The starting design was a 114-residue nanobody (VHH) that sat against a mostly helical surface of its target, an antitoxin VbhA domain-containing protein from an unclassified Bosea.

Target sequence: MDAMPFSSLSDPIEIARAQAALDQAWSEIERLGVTFHGAPEGERARAAQIVAGLMSQSVSDEELVRRVVTRFIDLRG

Starting nanobody sequence: QVQLVESGGGLVQVGGSLRLSCVVSGSISDNYVAGWYRQAPGKRREMVADIFASGSTYYAGSVKGRFTISRDNAKKTSYLQMNNVKPEDTGVYYCRLLKNSGYWGQGTQVTVSS

Co-folded model of the target and the binder:
């Protein structure tokens, strides 16, 4: 289950950026206390897919985290 | 169930200040993201500011340094302090709340006049 979620990225700087964004966004998502539809591991994988999809955008690391959290909630369900 | 009511909009002179408020009514715990968005005529609704349950704040580049988002959980209220306003800040301002889903207020008009 803990396969490399950013295996499509080859640049170590981009991989580190994506992982940091996921870690920070996940902490914020957990703080929200949302009701998960499935196992937490699956929901974290969904958040990782959102991170991966946003990596091409020219935004700050902080804005990346904000977008991950907001899209995670907007795309529920 | 959950309702968001904005207030504080109106006419403000260029360079002036205005404070928007958003009151959350209904049964909801304080662990939500509170945000402000705006929409000018003919444009998409855009993010202005978010404040997360952690207290972390985020701003659009066009307002950073001029606007400040804050919240008072005891009053179930978020605030957007708008300083040094510009004509480009004219639009309808919507508060937003994110938790299990997203909620929107009905909006309050802000008009910046010279």
């Amino acid at each position: 289950m803990d396969a490399m979620p950013f295996s499509s990225l080859s640049d170590p700087i981009e991989i580190a950026r994506a992982q940091a964004a996921l870690d920070q966004a996940w902490s914020e998502i957990e703080r929200l206390g949302v009701t998960f539809h499935g196992a937490p591991e699956g929901e974290r994988a969904r958040a990782a897919q959102i991170v991966a999809g946003l990596m091409s955008q020219s935004v700050s690391d902080e804005e990346l985290v904000r977008r991950v959290v907001t899209r995670f909630i907007d795309l529920r369900g | 169930q959950v309702q968001l009511v904005e207030s504080g909009g109106g006419l403000v002179q260029v360079g002036g200040s205005l404070r928007l408020s958003c009151v959350v009514s209904g049964s909801i715990s304080d662990n939500y993201v509170a945000g402000w968005y705006r929409q000018a005529p003919g444009k998409r609704r855009e993010m202005v500011a978010d404040i997360f349950a952690s207290g972390s704040t985020y701003y659009a580049g066009s307002v950073k340094g001029r606007f400040t988002i804050s919240r008072d959980n005891a009053k179930k209220t978020s605030y957007l302090q708008m300083n040094n306003v510009k004509p480009e800040d004219t639009g309808v301002y919507y508060c937003r709340l994110l938790k299990n889903s997203g909620y929107w207020g009905q909006g309050t008009q802000v008009t910046v006049s010279s």

Residues are numbered sequentially along each chain, not by an antibody scheme. All structures and binding changes came from a model's predictions for each variant, and none was measured.

The binder's CDR1 lay against target Arg31 and Leu32, at the end of a helix. In CDR2, Phe52 rested on target Glu28, Arg66 and Val69, while Asp50 formed a salt bridge with that same arginine, which binder Met47 and Tyr58 also touched. In CDR3, Arg96 paired with target Asp74, Leu98 covered target Thr70 and Ile73, and Asn100 reached the adjoining loops. Each new design was made from, and compared with, the best one so far, called the parent.

With aspartate in place of Asn31 in CDR1, predicted affinity decreased sharply. The asparagine had hydrogen-bonded to the backbone of target Arg31 and Leu32, whereas aspartate only leaned against Leu32. Backbone carbonyls at a helix end need a hydrogen-bond donor, and a negative charge that cannot donate was probably unwelcome there.

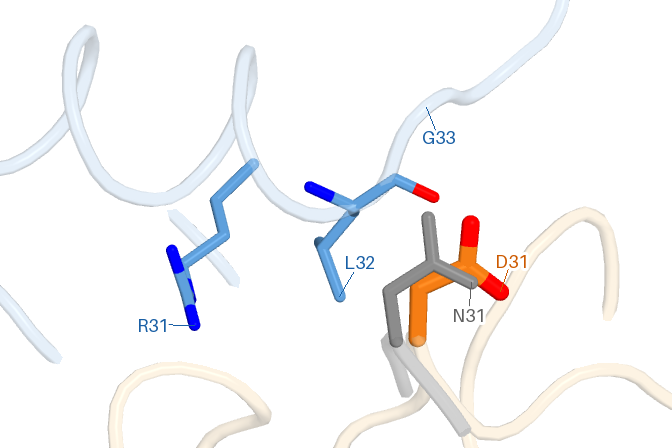
Aspartate (orange) in place of binder Asn31 (gray), with target Arg31, Leu32 and Gly33 in blue. Here and below, any dashes link polar atoms that lie close in one sampled model; a bond that most other predictions lack is treated as absent in the text.

Glutamine in place of Asn31 was predicted to be harmless, and the parent was retained. Glutamine also lost the backbone hydrogen bonds, but lay against both target Arg31 and Leu32. This suggested that aspartate had suffered more from its charge than from the missing bonds.

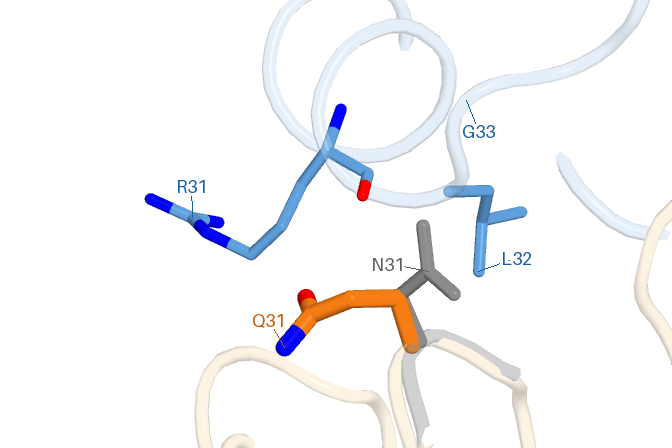
Glutamine in place of binder Asn31, beside target Arg31, Leu32 and Gly33.

A design with glutamine in place of Ala53 in CDR2 and leucine in place of Lys99 in CDR3 was expected to be a much weaker binder. In the parent, Ala53 touched target Arg31 and Lys99 donated a hydrogen bond to the backbone of target Leu32. The variant could not be placed reliably on the target. Crowding by glutamine and the loss of the lysine's bond were both plausible causes.

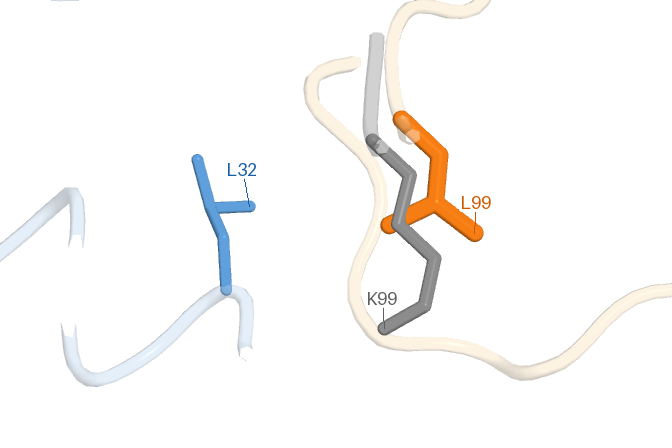
Leucine in place of binder Lys99, near target Leu32.

Combining glutamine in place of Ala53 with threonine in place of Asn100 gave a far lower predicted affinity. Asn100 had touched target Val34 and hydrogen-bonded to the backbone of target Thr35, while its own backbone bonded to target Arg76. Again, no dependable binding arrangement emerged. The glutamine common to both paired designs was a suspect, but it was never tested alone.

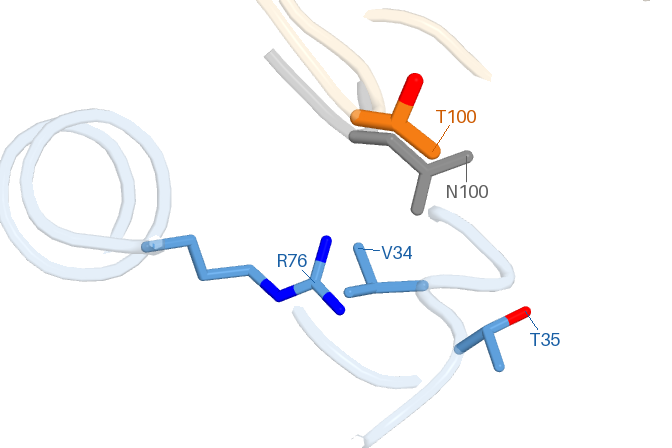
Threonine in place of binder Asn100, with target Val34, Thr35 and Arg76.

Isoleucine in place of Leu98 in CDR3 was predicted to be harmful. It still met target Thr70 and Ile73, but binder Val33 lost its contact with target Leu32. The two side chains are the same size, so branching closer to the backbone may have altered how the nanobody sat on the helix.

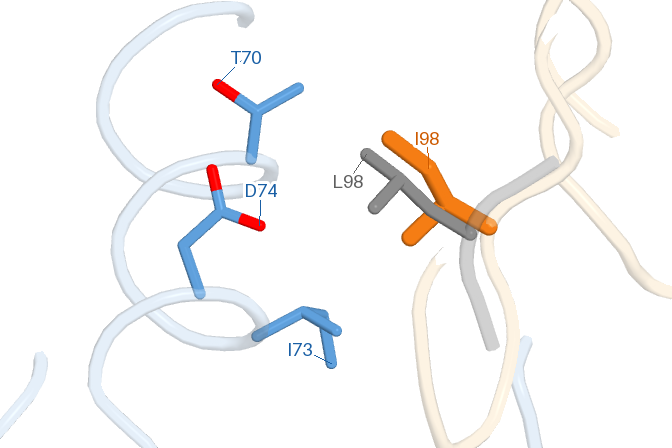
Isoleucine in place of binder Leu98, facing target Thr70, Ile73 and Asp74.

Predicted affinity was essentially unchanged with phenylalanine in place of Tyr58 in CDR2, and the swap was not kept. Either ring lay along target Glu62 and Arg66, so the tyrosine hydroxyl appeared to contribute little.

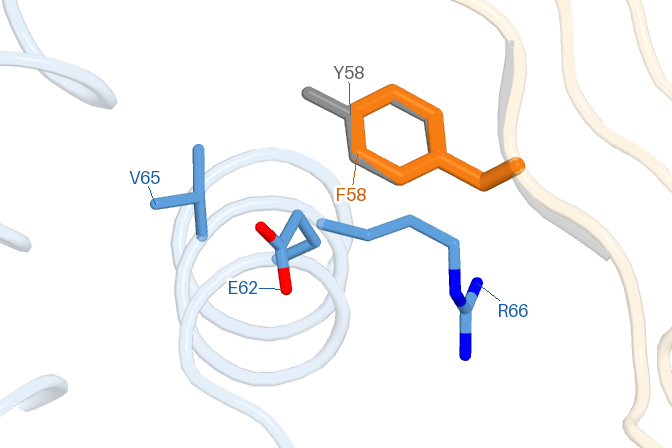
Phenylalanine in place of binder Tyr58, with target Glu62, Val65 and Arg66.

Alanine in place of Asp50, together with isoleucine in place of Phe52, greatly decreased predicted affinity. Both original CDR2 residues had engaged target Arg66, and Phe52 had also covered target Glu28 and Val69. The variant's position on the target was uncertain. Alanine cannot form the salt bridge and isoleucine has less reach than phenylalanine, but the two effects could not be separated.

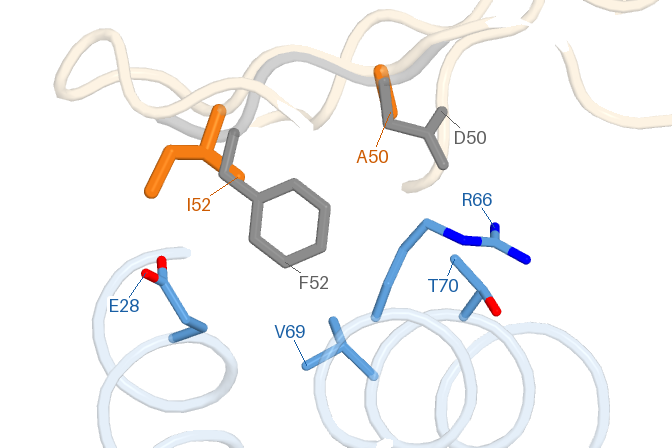
Isoleucine in place of binder Phe52 and alanine in place of Asp50, laid onto the parent's pose beside target Glu28, Arg66, Val69 and Thr70.

With phenylalanine in place of Leu98, the design was expected to be a weaker binder. The ring touched target Thr70 and Ile73 just as leucine had, so the contacts did not explain the decline. Taken with the isoleucine result, it suggested that this patch preferred leucine's particular shape, and that being hydrophobic was not enough.

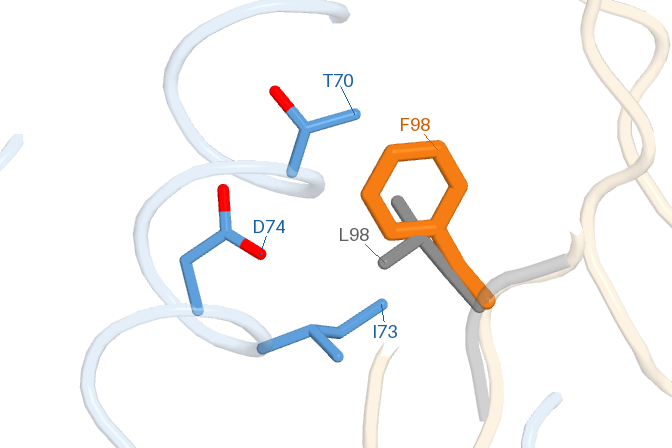
Phenylalanine in place of binder Leu98, facing target Thr70, Ile73 and Asp74.

Glutamate in place of Phe52 was predicted to be very harmful. The ring had covered target Val69 and parts of Glu28 and Arg66, and without it the model found no convincing way to seat the nanobody. A carboxylate here would probably be partly buried near target Glu28 and binder Asp50, both negative, at a cost that the nearby arginine could not offset.

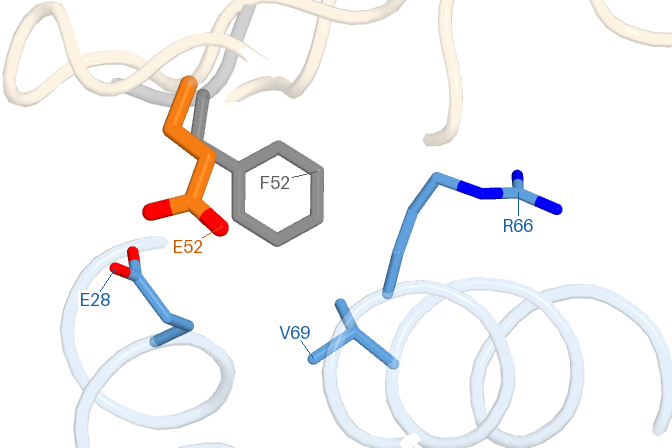
Glutamate in place of binder Phe52, laid onto the parent's pose beside target Glu28, Arg66 and Val69.

Predicted affinity was much lower with tyrosine in place of Arg96 in CDR3. The salt bridge to target Asp74 gave way to a glancing contact, and binder Val33 parted from target Leu32. Leaving Asp74 without a polar partner may have mattered, as may the difficulty of fitting a rigid ring where a flexible chain had been.

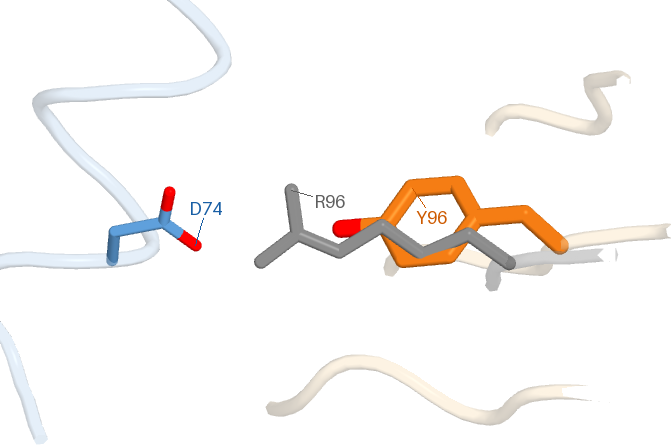
Tyrosine in place of binder Arg96, near target Asp74.

With methionine in place of Phe52 and serine in place of Gly102 in CDR3, predicted affinity increased, and this design became the parent. Methionine kept the contacts with target Glu28, Arg66 and Val69. Serine hydrogen-bonded to target Asp74, where glycine had made no lasting contact. Elsewhere, binder Ser56 gained a hydrogen bond to target Glu28 and binder Tyr58 reached target Val65, while binder Asn100 lost its bond to target Thr35. The new polar contacts or a more adaptable side chain at position 52 could have been responsible, as neither swap was tested alone.

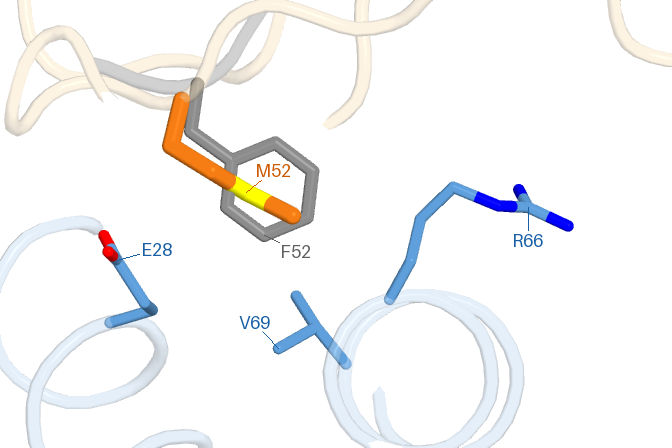
Methionine in place of binder Phe52, against target Glu28, Arg66 and Val69.

Tryptophan in place of Met52 lowered predicted affinity relative to the new parent. It touched the same target residues, Glu28, Arg66 and Val69, but other contacts suffered. Binder Asp50 no longer nestled against target Arg66, binder Ser54 lost its hydrogen bond to target Glu28, and binder Asn31 stopped resting on target Leu32. The bulky indole probably held the surrounding surfaces apart.

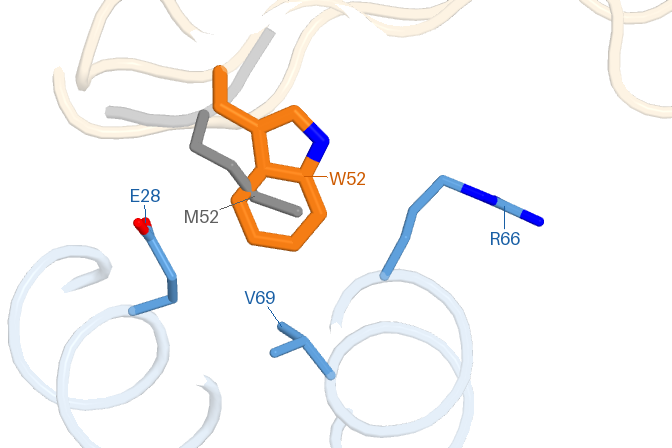
Tryptophan in place of binder Met52, against target Glu28, Arg66 and Val69.

Glutamine in place of Asn31, repeated on this parent, left predicted affinity about the same and was not carried forward. It stayed against target Leu32 but gave up the backbone hydrogen bonds to target Arg31 and Leu32. Those bonds again seemed dispensable when the side chain remained a neutral amide.

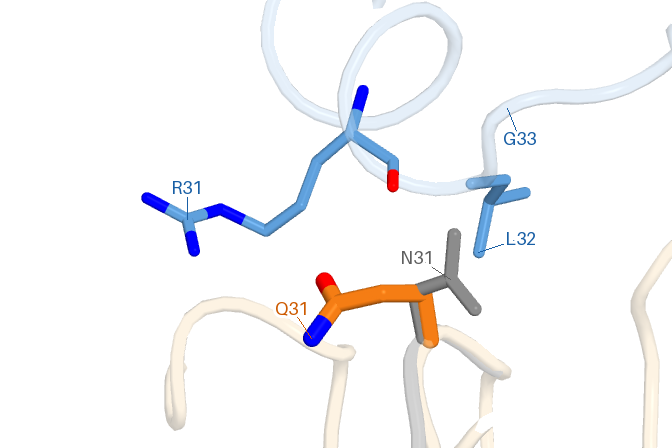
Glutamine in place of binder Asn31, with target Arg31, Leu32 and Gly33.

Valine in place of Tyr58 was predicted to be helpful and was carried forward. Tyrosine had lain on target Glu62, Val65 and Arg66, whereas valine met Glu62, Glu63 and Arg66. Binder Ala53 gained contact with target Arg31, and the backbone of binder Ser54 bonded to target Glu28 as binder Ser56 let go of it. The smaller side chain may have allowed CDR2 to settle more closely. The gain came even though binder Arg96 lost its salt bridge to target Asp74 and lay near the like charge of target Arg66. That bridge was evidently not essential here, perhaps because binder Ser102 offered Asp74 another partner.

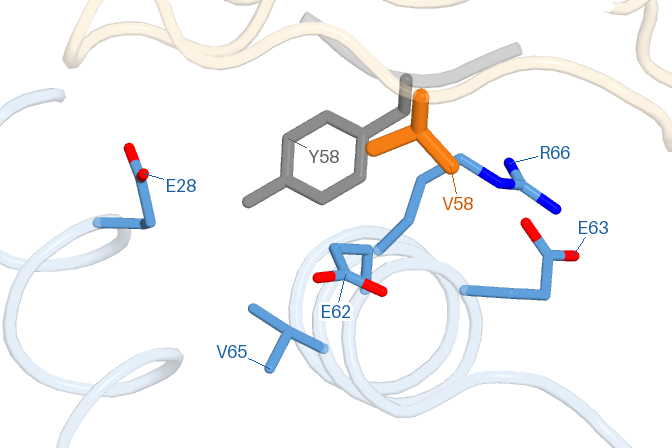
Valine in place of binder Tyr58, with target Glu28, Glu62, Glu63, Val65 and Arg66.

The design with leucine in place of Thr57 in CDR2 was expected to be a stronger binder and became the parent. Neither residue touched the target consistently, so the contacts offered no explanation. An indirect effect on the shape of CDR2 was possible.

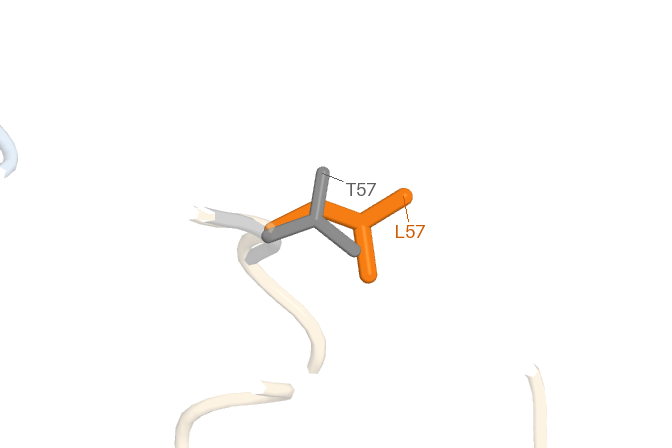
Leucine in place of binder Thr57, with no target residue close enough to be drawn.

Glutamine in place of Ser102 made no appreciable difference to predicted affinity, so serine stayed. Glutamine preserved the hydrogen bond to target Asp74 and also rested against that residue, while binder Arg96 gained a hydrogen bond to target Thr70. A donor of either length seemed sufficient, and the added contacts brought no evident benefit.

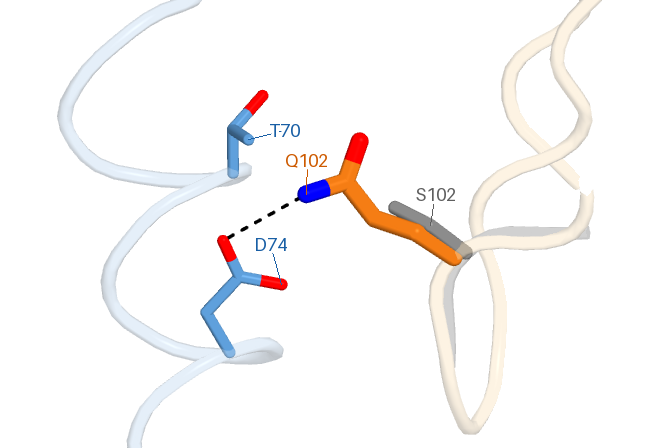
Glutamine in place of binder Ser102, near target Thr70 and Asp74.

With serine in place of Ala53 and phenylalanine in place of Val58, predicted affinity decreased steeply. Serine kept the backbone hydrogen bond to target Glu28 and added one from its side chain, but lost alanine's contact with target Arg31. Phenylalanine, like valine, touched target Glu62 and Arg66. Binder Asn31 and Val33 gained contact with target Leu32, whereas binder Met52 left target Val69 and binder Ser54 lost its side-chain bond to target Glu28. Restoring a ring at position 58 may have undone the fit that valine allowed, although the serine could also have contributed.

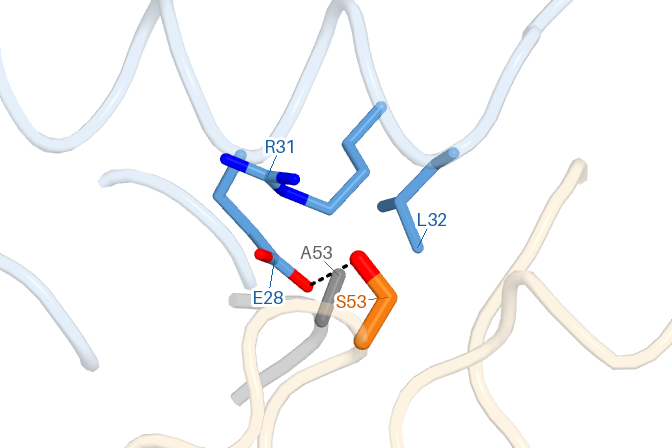
Serine in place of binder Ala53, beside target Glu28, Arg31 and Leu32.

The best design overall carried methionine in place of Phe52, leucine in place of Thr57, valine in place of Tyr58 and serine in place of Gly102. Its predicted affinity was far higher than that of the starting design, and its interface was modelled with confidence.

Final nanobody sequence: QVQLVESGGGLVQVGGSLRLSCVVSGSISDNYVAGWYRQAPGKRREMVADIMASGSLVYAGSVKGRFTISRDNAKKTSYLQMNNVKPEDTGVYYCRLLKNSSYWGQGTQVTVSS

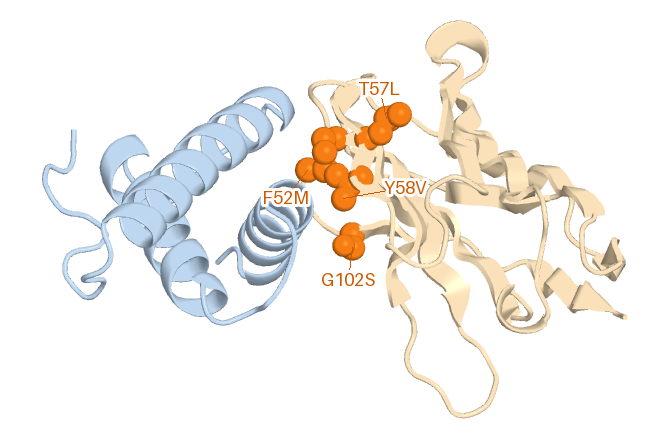
The final complex, with the target in pale blue, the binder in pale orange and the side chains that differ from the start as orange spheres.

Overall, the predictions favored a binder whose CDR2 fitted closely over target Glu28, Arg66 and Val69. In the best design, Arg66 was held by a salt bridge from binder Asp50, a hydrogen bond from framework Tyr37, and contacts with binder Met47, Met52 and Val58. The preferred binder residues were a hydrophobic side chain smaller than tryptophan at 52, compact valine over a ring at 58, and leucine at 57, for reasons that remained unclear. Small Ala53 and Ser54 served target Glu28 and Arg31. Beyond CDR2, the predictions favored leucine at 98 against target Val69, Thr70 and Ile73, and a neutral amide at 31. They were also consistent with a hydrogen-bond donor at 102 for target Asp74.

The swaps to avoid, by these predictions, were a negative charge at binder position 31 or 52, tryptophan at 52, isoleucine or phenylalanine at 98, and tyrosine at 96. Changes to binder Asp50, Ala53, Lys99 and Asn100 also warranted caution, although their large predicted losses were seen only in paired swaps.